# Design review: a minibinder for a Clostridium TetR-family protein

The target is a bacterial regulatory protein of the TetR family, from Clostridium. Its binding site is a largely hydrophobic helical patch bordered by loops rich in polar side chains.

Target sequence: MGRPKNTQNRDLIAKTAFNLFLNKGYNKTSYKDIADNSANERTLIQYYFPKKELLIVDFLNKLLSFSEQHIIEKSLKSDNNFVNLYIIGQIHFSFLLMNDEMKTLTLDIVSSRAITKEIVFFNENWVFSFFNMSVELNKELSDDIVMIMGGAYELIYRYISKGQSLNVPHLLKKIMISFLTSMGYEKNVSGELLSSYALSEETLCEANSYLKTALLK

Starting binder, 92 residues: LNFPGITRAKVSSAMDKVMDDAVARADTAESKETVNDILVKYYKIQHDSSVAALKATAAEKQRIANEMANQLLELIKDQPDERDAFIRELRS

In silico complex, binder last:
Amino acid sequence: MGRPKNTQNRDLIAKTAFNLFLNKGYNKTSYKDIADNSANERTLIQYYFPKKELLIVDFLNKLLSFSEQHIIEKSLKSDNNFVNLYIIGQIHFSFLLMNDEMKTLTLDIVSSRAITKEIVFFNENWVFSFFNMSVELNKELSDDIVMIMGGAYELIYRYISKGQSLNVPHLLKKIMISFLTSMGYEKNVSGELLSSYALSEETLCEANSYLKTALLK
Amino acid sequence: LNFPGITRAKVSSAMDKVMDDAVARADTAESKETVNDILVKYYKIQHDSSVAALKATAAEKQRIANEMANQLLELIKDQPDERDAFIRELRS
Repeated sequence: MGRPKNTQNRDLIAKTAFNLFLNKGYNKTSYKDIADNSANERTLIQYYFPKKELLIVDFLNKLLSFSEQHIIEKSLKSDNNFVNLYIIGQIHFSFLLMNDEMKTLTLDIVSSRAITKEIVFFNENWVFSFFNMSVELNKELSDDIVMIMGGAYELIYRYISKGQSLNVPHLLKKIMISFLTSMGYEKNVSGELLSSYALSEETLCEANSYLKTALLK
Repeated sequence: LNFPGITRAKVSSAMDKVMDDAVARADTAESKETVNDILVKYYKIQHDSSVAALKATAAEKQRIANEMANQLLELIKDQPDERDAFIRELRS
């Protein structure tokens, strides 16, 4: 599949940055490091990514896109769009928490106000795009999504920083119940439905392998 | 209406297709508001149908799928192009 020339350079820069974030850490990776390792000028990198945290936004956007692609390819889609969001979210966060390397990066992400500000805004827009809905026409839901995702990232921070394991289907169930409750649905009945779509460890491991290939190679 | 052999998956796929087209065509503030209201109500109907089907028998699932289709037809009754497209998708 052909891409515009500028998109190919942008994607190479982003991929280089992600690999550096995993290998030497987000905070220790400079624009100079990215330039050196991608054979690109620092000014071109700053043109595409004026703020370093936008490289994290690009990574998370690609992670969600590949997660969507995976549920289609593996016939994991449900006939309920809230359930599909739950399935995508389980895959997305399973990748972010799959090993110590990813947990270290995820901890850097959720520890940074600069990054968290950008990713909560990104998540809001992504969810509205997923449902073909307008933020401007749904301002109460917009505020609720900001509250839910902000709280979710604080919870992730708490678990990683204490060395506690997170059950990803359970985490996503908490997120989705809050979202559905905001939309006026019954908690207990929605929770029962979502529990029937909790992904197995085997399914999550298969998704992690796919995402690793799509993102790193 | 009655749609023999229909599944909730086909009902949702048909409605998704119709609503994707409606979103693409909405070009005024009024049409965008109408489409947004329909989407919100569609997702509620879809969710309620999934809940009803969770522990249903095969016969009950067939009835639930037909009920969902008719609830969506009522939802879009004032949108004749979308209604006609939805019926065509369900019968294809």

Binder helix 2 supplies most of the interface, setting Y43 and H47 against target F82 and its neighbours. It runs from target L137 and N138 at one end to E192 and L193 at the other, while helix 1 reaches target loop residues D79 and N132.

All structures and binding changes here are computed predictions, not measurements. Each candidate is made from, and compared with, the template, meaning the best design so far.

## The start of helix 2

When V40K is applied, binding to the target should weaken. Binder V40 lies against target M133, and lysine keeps that contact while adding a hydrogen bond to target N138. Placing a charge beside methionine may cost more than the bond repays. The starting design remains the template.

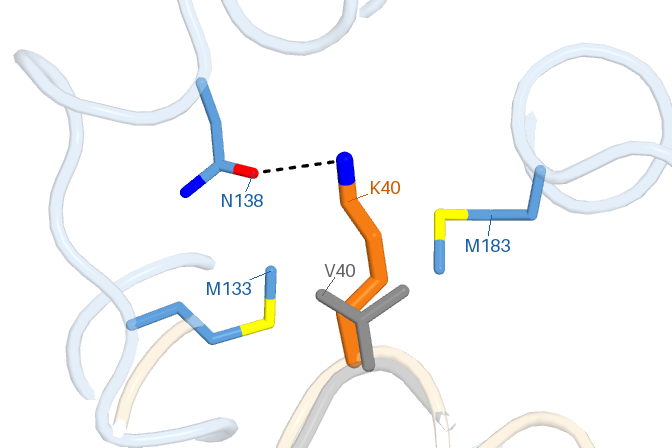
V40K with target M133, N138 and M183, showing the old side chain in gray, the new one in orange and target residues in blue. Here and below, any dashes link polar atoms that lie close in one sampled model; the discussion ignores those that don't recur across predictions.

With E33L in place, predicted binding is much stronger than for the template. The local contact does not explain this, since glutamate rests against target L137 and leucine only grazes it. Farther along the helix, binder K44 gains contact with target M183, and binder D48 meets and hydrogen-bonds to target Y185. Leucine favors helices and may help this one settle differently. E33L is carried forward.

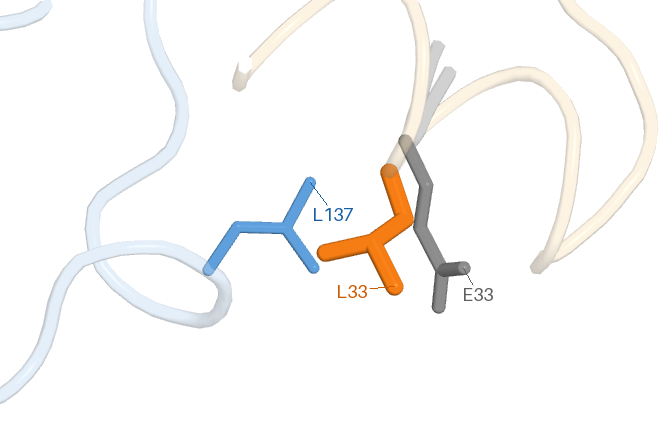
E33L beside target L137.

## Helix 2 and the target's loops

Together, R8H, Q46L and D48Y yield what is predicted to be a much looser binder. On helix 1, histidine replaces the salt bridge to target D79 with a hydrogen bond. On helix 2, L46 still touches target N80 but cannot make glutamine's hydrogen bonds to the backbone of D79 and N81. Binder Y48 leaves target Y185 for V189 and the E186 backbone. Lost polar anchoring is a plausible cause, though no swap is isolated, and none is kept.

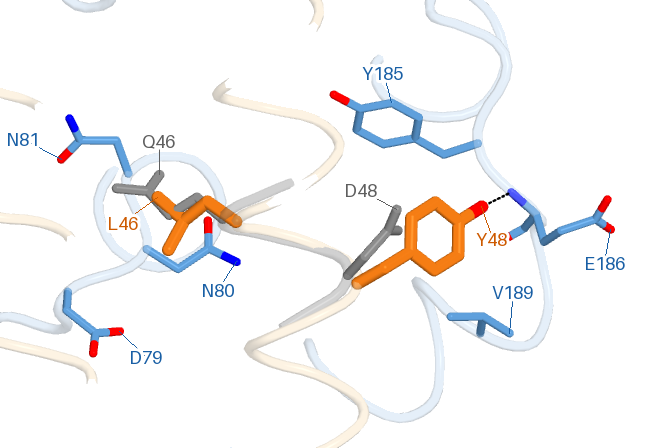
Q46L and D48Y with target D79, N80, N81, Y185, E186 and V189.

Following L33S, D48A and K55F, the binder is expected to hold the target much less tightly. Serine, like leucine, only skims target L137. Alanine gives up the hydrogen bond and packing with target Y185, and phenylalanine forfeits the salt bridge to target E192. These losses along helix 2 may add up, and the template stands.

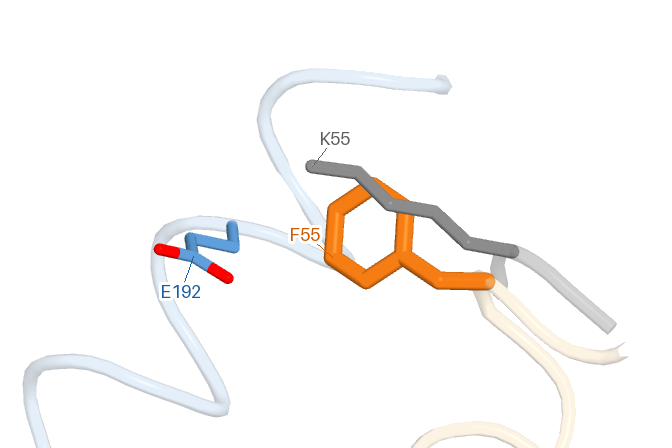
K55F beside target E192.

When V40K is applied again, now alongside L33, binding should weaken sharply. Lysine once more keeps target M133 and bonds to N138, and binder N36 gains a hydrogen bond to the target S134 backbone. However, the contacts with target M183 and Y185 that arrived with E33L disappear, suggesting that lysine shifts how the helix sits. The swap is dropped.

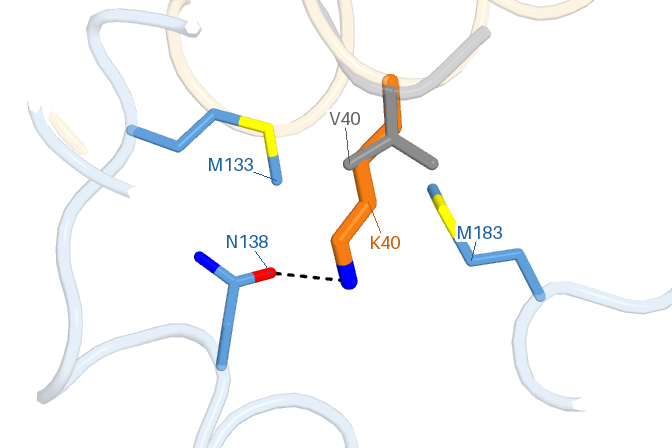
V40K with target M133, N138 and M183.

With D20S, L39F, Y43V and S50D in place, modelled binding is far weaker. In the template, binder D20 hydrogen-bonds to target N132, L39 lies on N132 and M133, and S50 bonds to N80. Binder Y43 nestles among target N81, F82, F131 and M133. The candidate cannot be placed reliably, so its contacts are unknown, though valine would probably leave much of the ring's space empty. The template is unchanged.

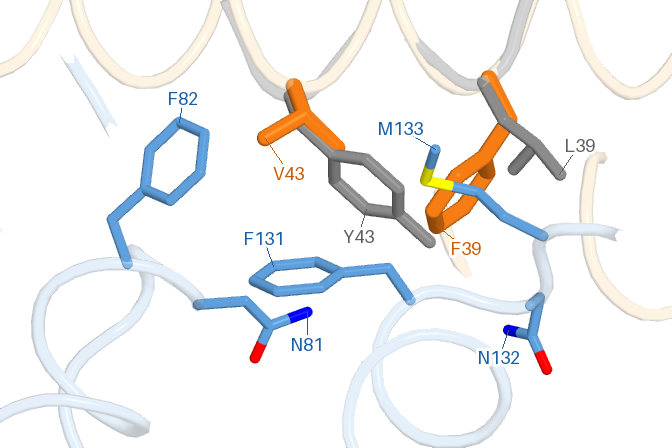
Y43V and L39F with target N81, F82, F131, N132 and M133.

## The far end of helix 2

Q46L, L54P and K55N yield a far looser binder in the prediction. The original side chains provide hydrogen bonds to the target D79 and N81 backbone, packing against E192 and L193, and the E192 salt bridge, respectively. No dependable bound arrangement emerges for their replacements. Proline may also distort the helix, but its share cannot be separated, and all three are discarded.

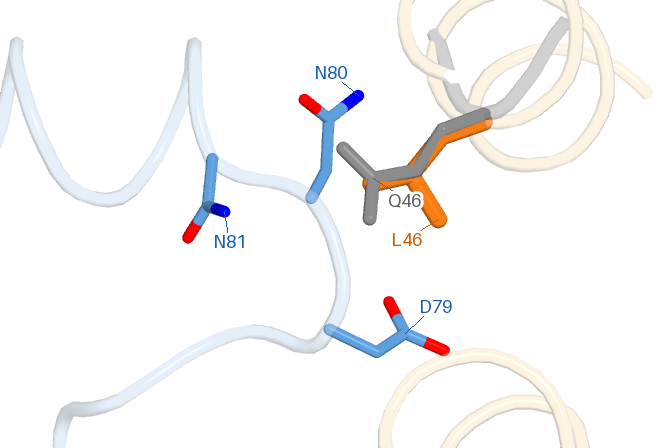
Q46L with target D79, N80 and N81.

Following A56G alone, the binder is predicted to bind much less tightly. Binder A56 sits in the loop after helix 2 without a lasting target contact, and the candidate's placement is uncertain, so contacts do not explain the result. Glycine's flexibility might loosen the end of the helix. Alanine stays.

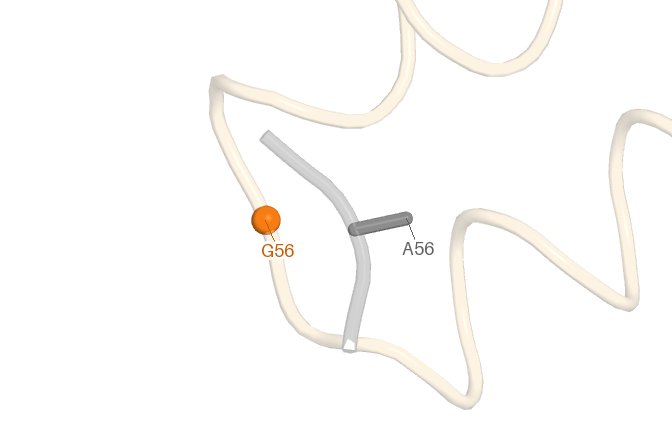
A56G, with the candidate laid onto the template's pose and no target residue near enough to draw.

## The flanks of the interface

When L39Q, K44I and V51T are applied to helix 2, binding should weaken greatly. Binder Q39 trades packing against target N132 and M133 for a hydrogen bond to the N132 backbone. Binder I44 keeps its backbone bond to target Y185, but loses lysine's packing there and all contact with M183. Position 51 stays marginal to target V189 and L193. The lost packing may be responsible, despite closer contact between binder V23 and target N132. None of the swaps is kept.

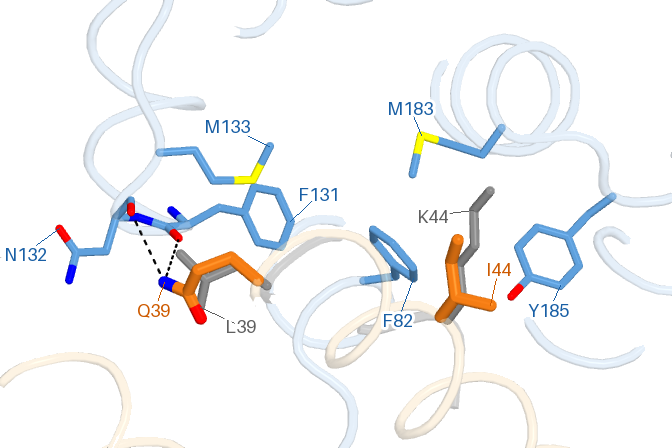
K44I and L39Q with target F82, F131, N132, M133, M183 and Y185.

With S12K, D16N and L54W in place, computed binding falls far below the template's. On helix 1, S12 originally hydrogen-bonds to the target D79 backbone and D16 brushes N81, while L54 on helix 2 covers target E192 and L193. Lysine and tryptophan could be too bulky here, but without a trustworthy complex that remains a guess. The template holds.

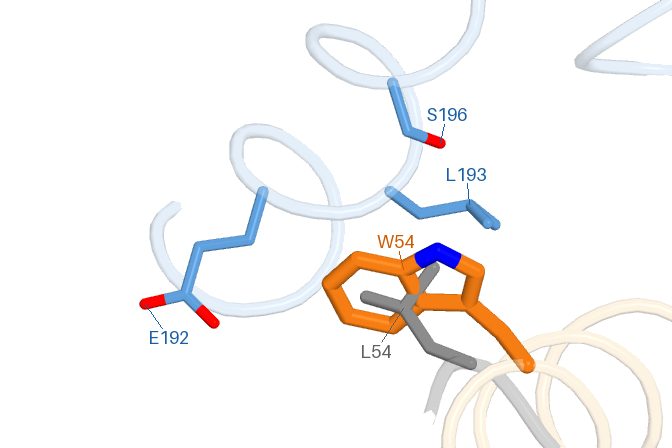
L54W with target E192, L193 and S196.

V23H, N36W, S50V and L54K together yield a much looser predicted binder. In the template, V23 grazes target N132, N36 touches L137 and bonds to N138, S50 bonds to N80, and L54 rests on E192 and L193. The new contacts cannot be assigned with confidence. Valine lacks serine's hydroxyl and tryptophan is much larger than asparagine, so those hydrogen bonds are plausibly lost. The candidate is set aside.

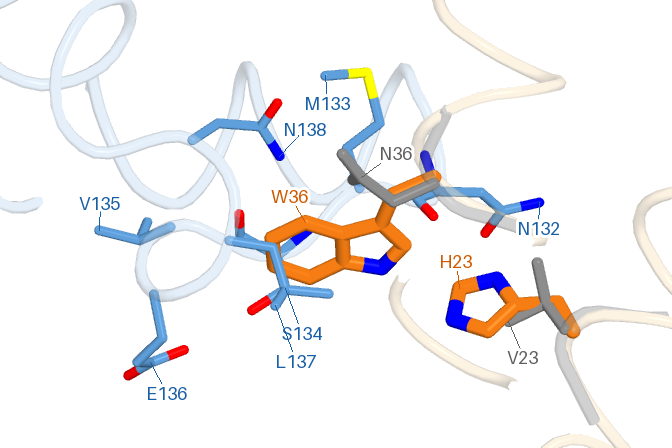
N36W and V23H, laid onto the template's pose, with target N132 through N138.

## The central patch and its rim

Following L33E, V40K, H47F and N66Q, the binder is expected to bind more tightly. Binder H47 hydrogen-bonds to target N80 and S190 while touching F82, L180 and Y185. Phenylalanine gives up the bonds, keeps the packing and extends it to V189, S190 and L193, which suggests that this mostly hydrophobic pocket suits a nonpolar ring.

Binder K40 again bonds to target N138, E33 only skims L137, and position 66 on helix 3 stays out of the interface. Elsewhere, binder D16 gains a hydrogen bond to target N81, while K44 loses M183. F47 is the likeliest contributor, given the earlier single swaps at 33 and 40, but it is never tested alone. All four swaps enter the template, undoing E33L.

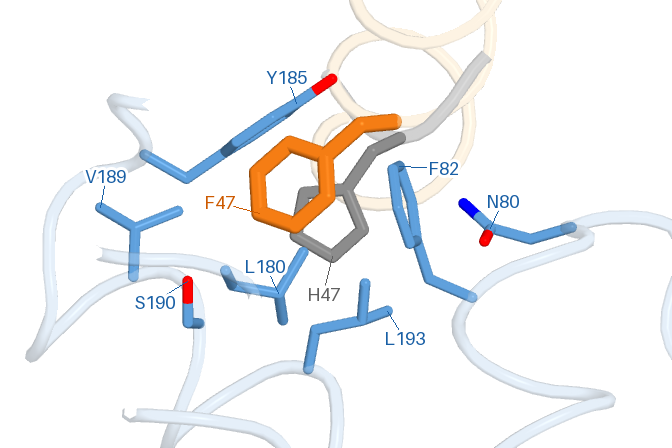
H47F with target N80, F82, L180, Y185, V189, S190 and L193.

When I6V, E33R and L54E are applied, binding should stay about the same. Binder loop position 6 makes no lasting contact either way, and arginine at 33 remains marginal to target L137. Binder E54 keeps target L193, loses E192 and hydrogen-bonds to S196, while the salt bridge from binder K55 to E192 disappears. Gains and losses may cancel, and the swaps are not adopted.

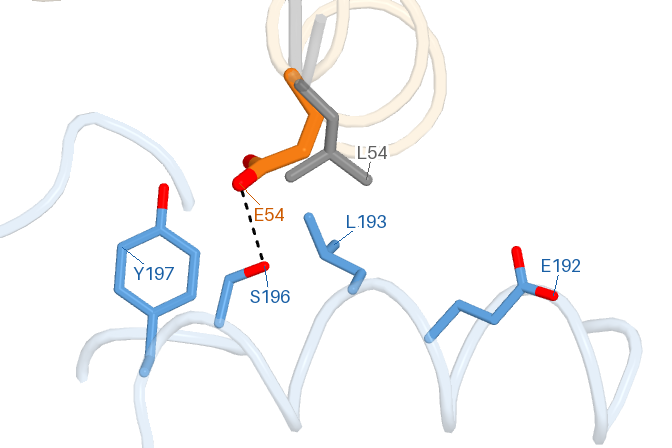
L54E with target E192, L193, S196 and Y197.

With D16Q, Y43F and S49A in place, predicted binding is stronger than for the template. Binder F43 loses tyrosine's hydrogen bond to the target F131 backbone but still fits against F82, F131 and M133, so the ring seems to matter more than the hydroxyl. Binder Q16 keeps the bond to target N81. Position 49 has no persistent contact before or after, though alanine may steady helix 2. Binder A9 and S12 also gain contacts with target D79. The credit cannot be divided, and all three swaps are carried forward.

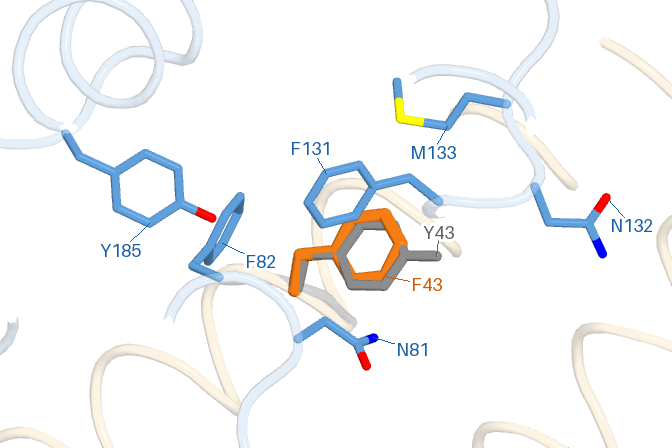
Y43F with target N81, F82, F131, N132, M133 and Y185.

R8M yields a binder predicted to be roughly equivalent to the template. Arginine on helix 1 forms a salt bridge with target D79, which methionine hardly reaches. The bridge appears dispensable here, perhaps because water competes for both charges. The template keeps R8.

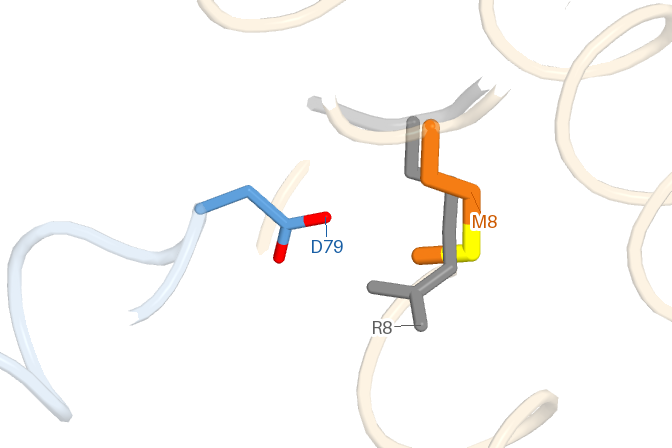
R8M beside target D79.

## The whole interface

The best design carries D16Q, V40K, Y43F, H47F, S49A and N66Q. It is predicted to bind far better than the start, with a confidently modelled interface.

Final sequence: LNFPGITRAKVSSAMQKVMDDAVARADTAESKETVNDILKKYFKIQFDASVAALKATAAEKQRIAQEMANQLLELIKDQPDERDAFIRELRS

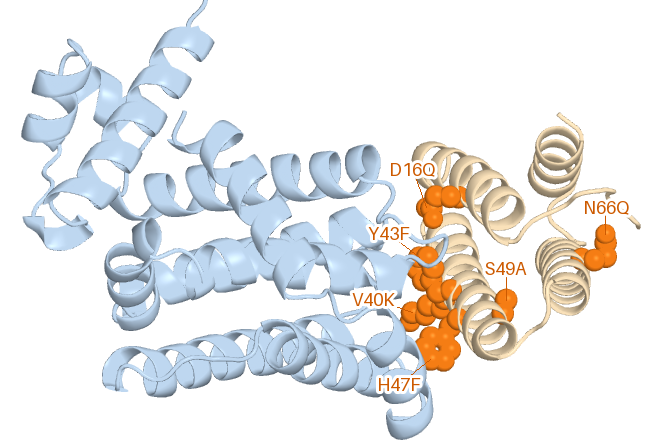
The final complex, with the target in pale blue, the binder in pale orange and side chains that differ from the start as orange spheres.

The predictions favor an aromatic centre on helix 2, with binder F43 against target F82, F131 and M133, and binder F47 in the pocket lined by F82, L180, Y185 and L193. Around it they favor hydrogen-bonding side chains: binder S12, Q16, Q46 and S50 for the target's D79–N81 loop, D20 for N132, and N36 for N138. Most of this evidence comes from grouped swaps.

Binder L54 and K55 cover the far end, although the salt bridges from K55 and R8 each appear expendable in some settings. Leucine at 33 improves predicted binding alone, while lysine at 40 harms it alone despite appearing in the final design. Neither L33 nor V40 is tested alongside F47.

The predictions argue against glycine at 56 and, less directly, against a small side chain at 43, proline or tryptophan at 54, and nonpolar replacements at 36, 46, 48 and 50.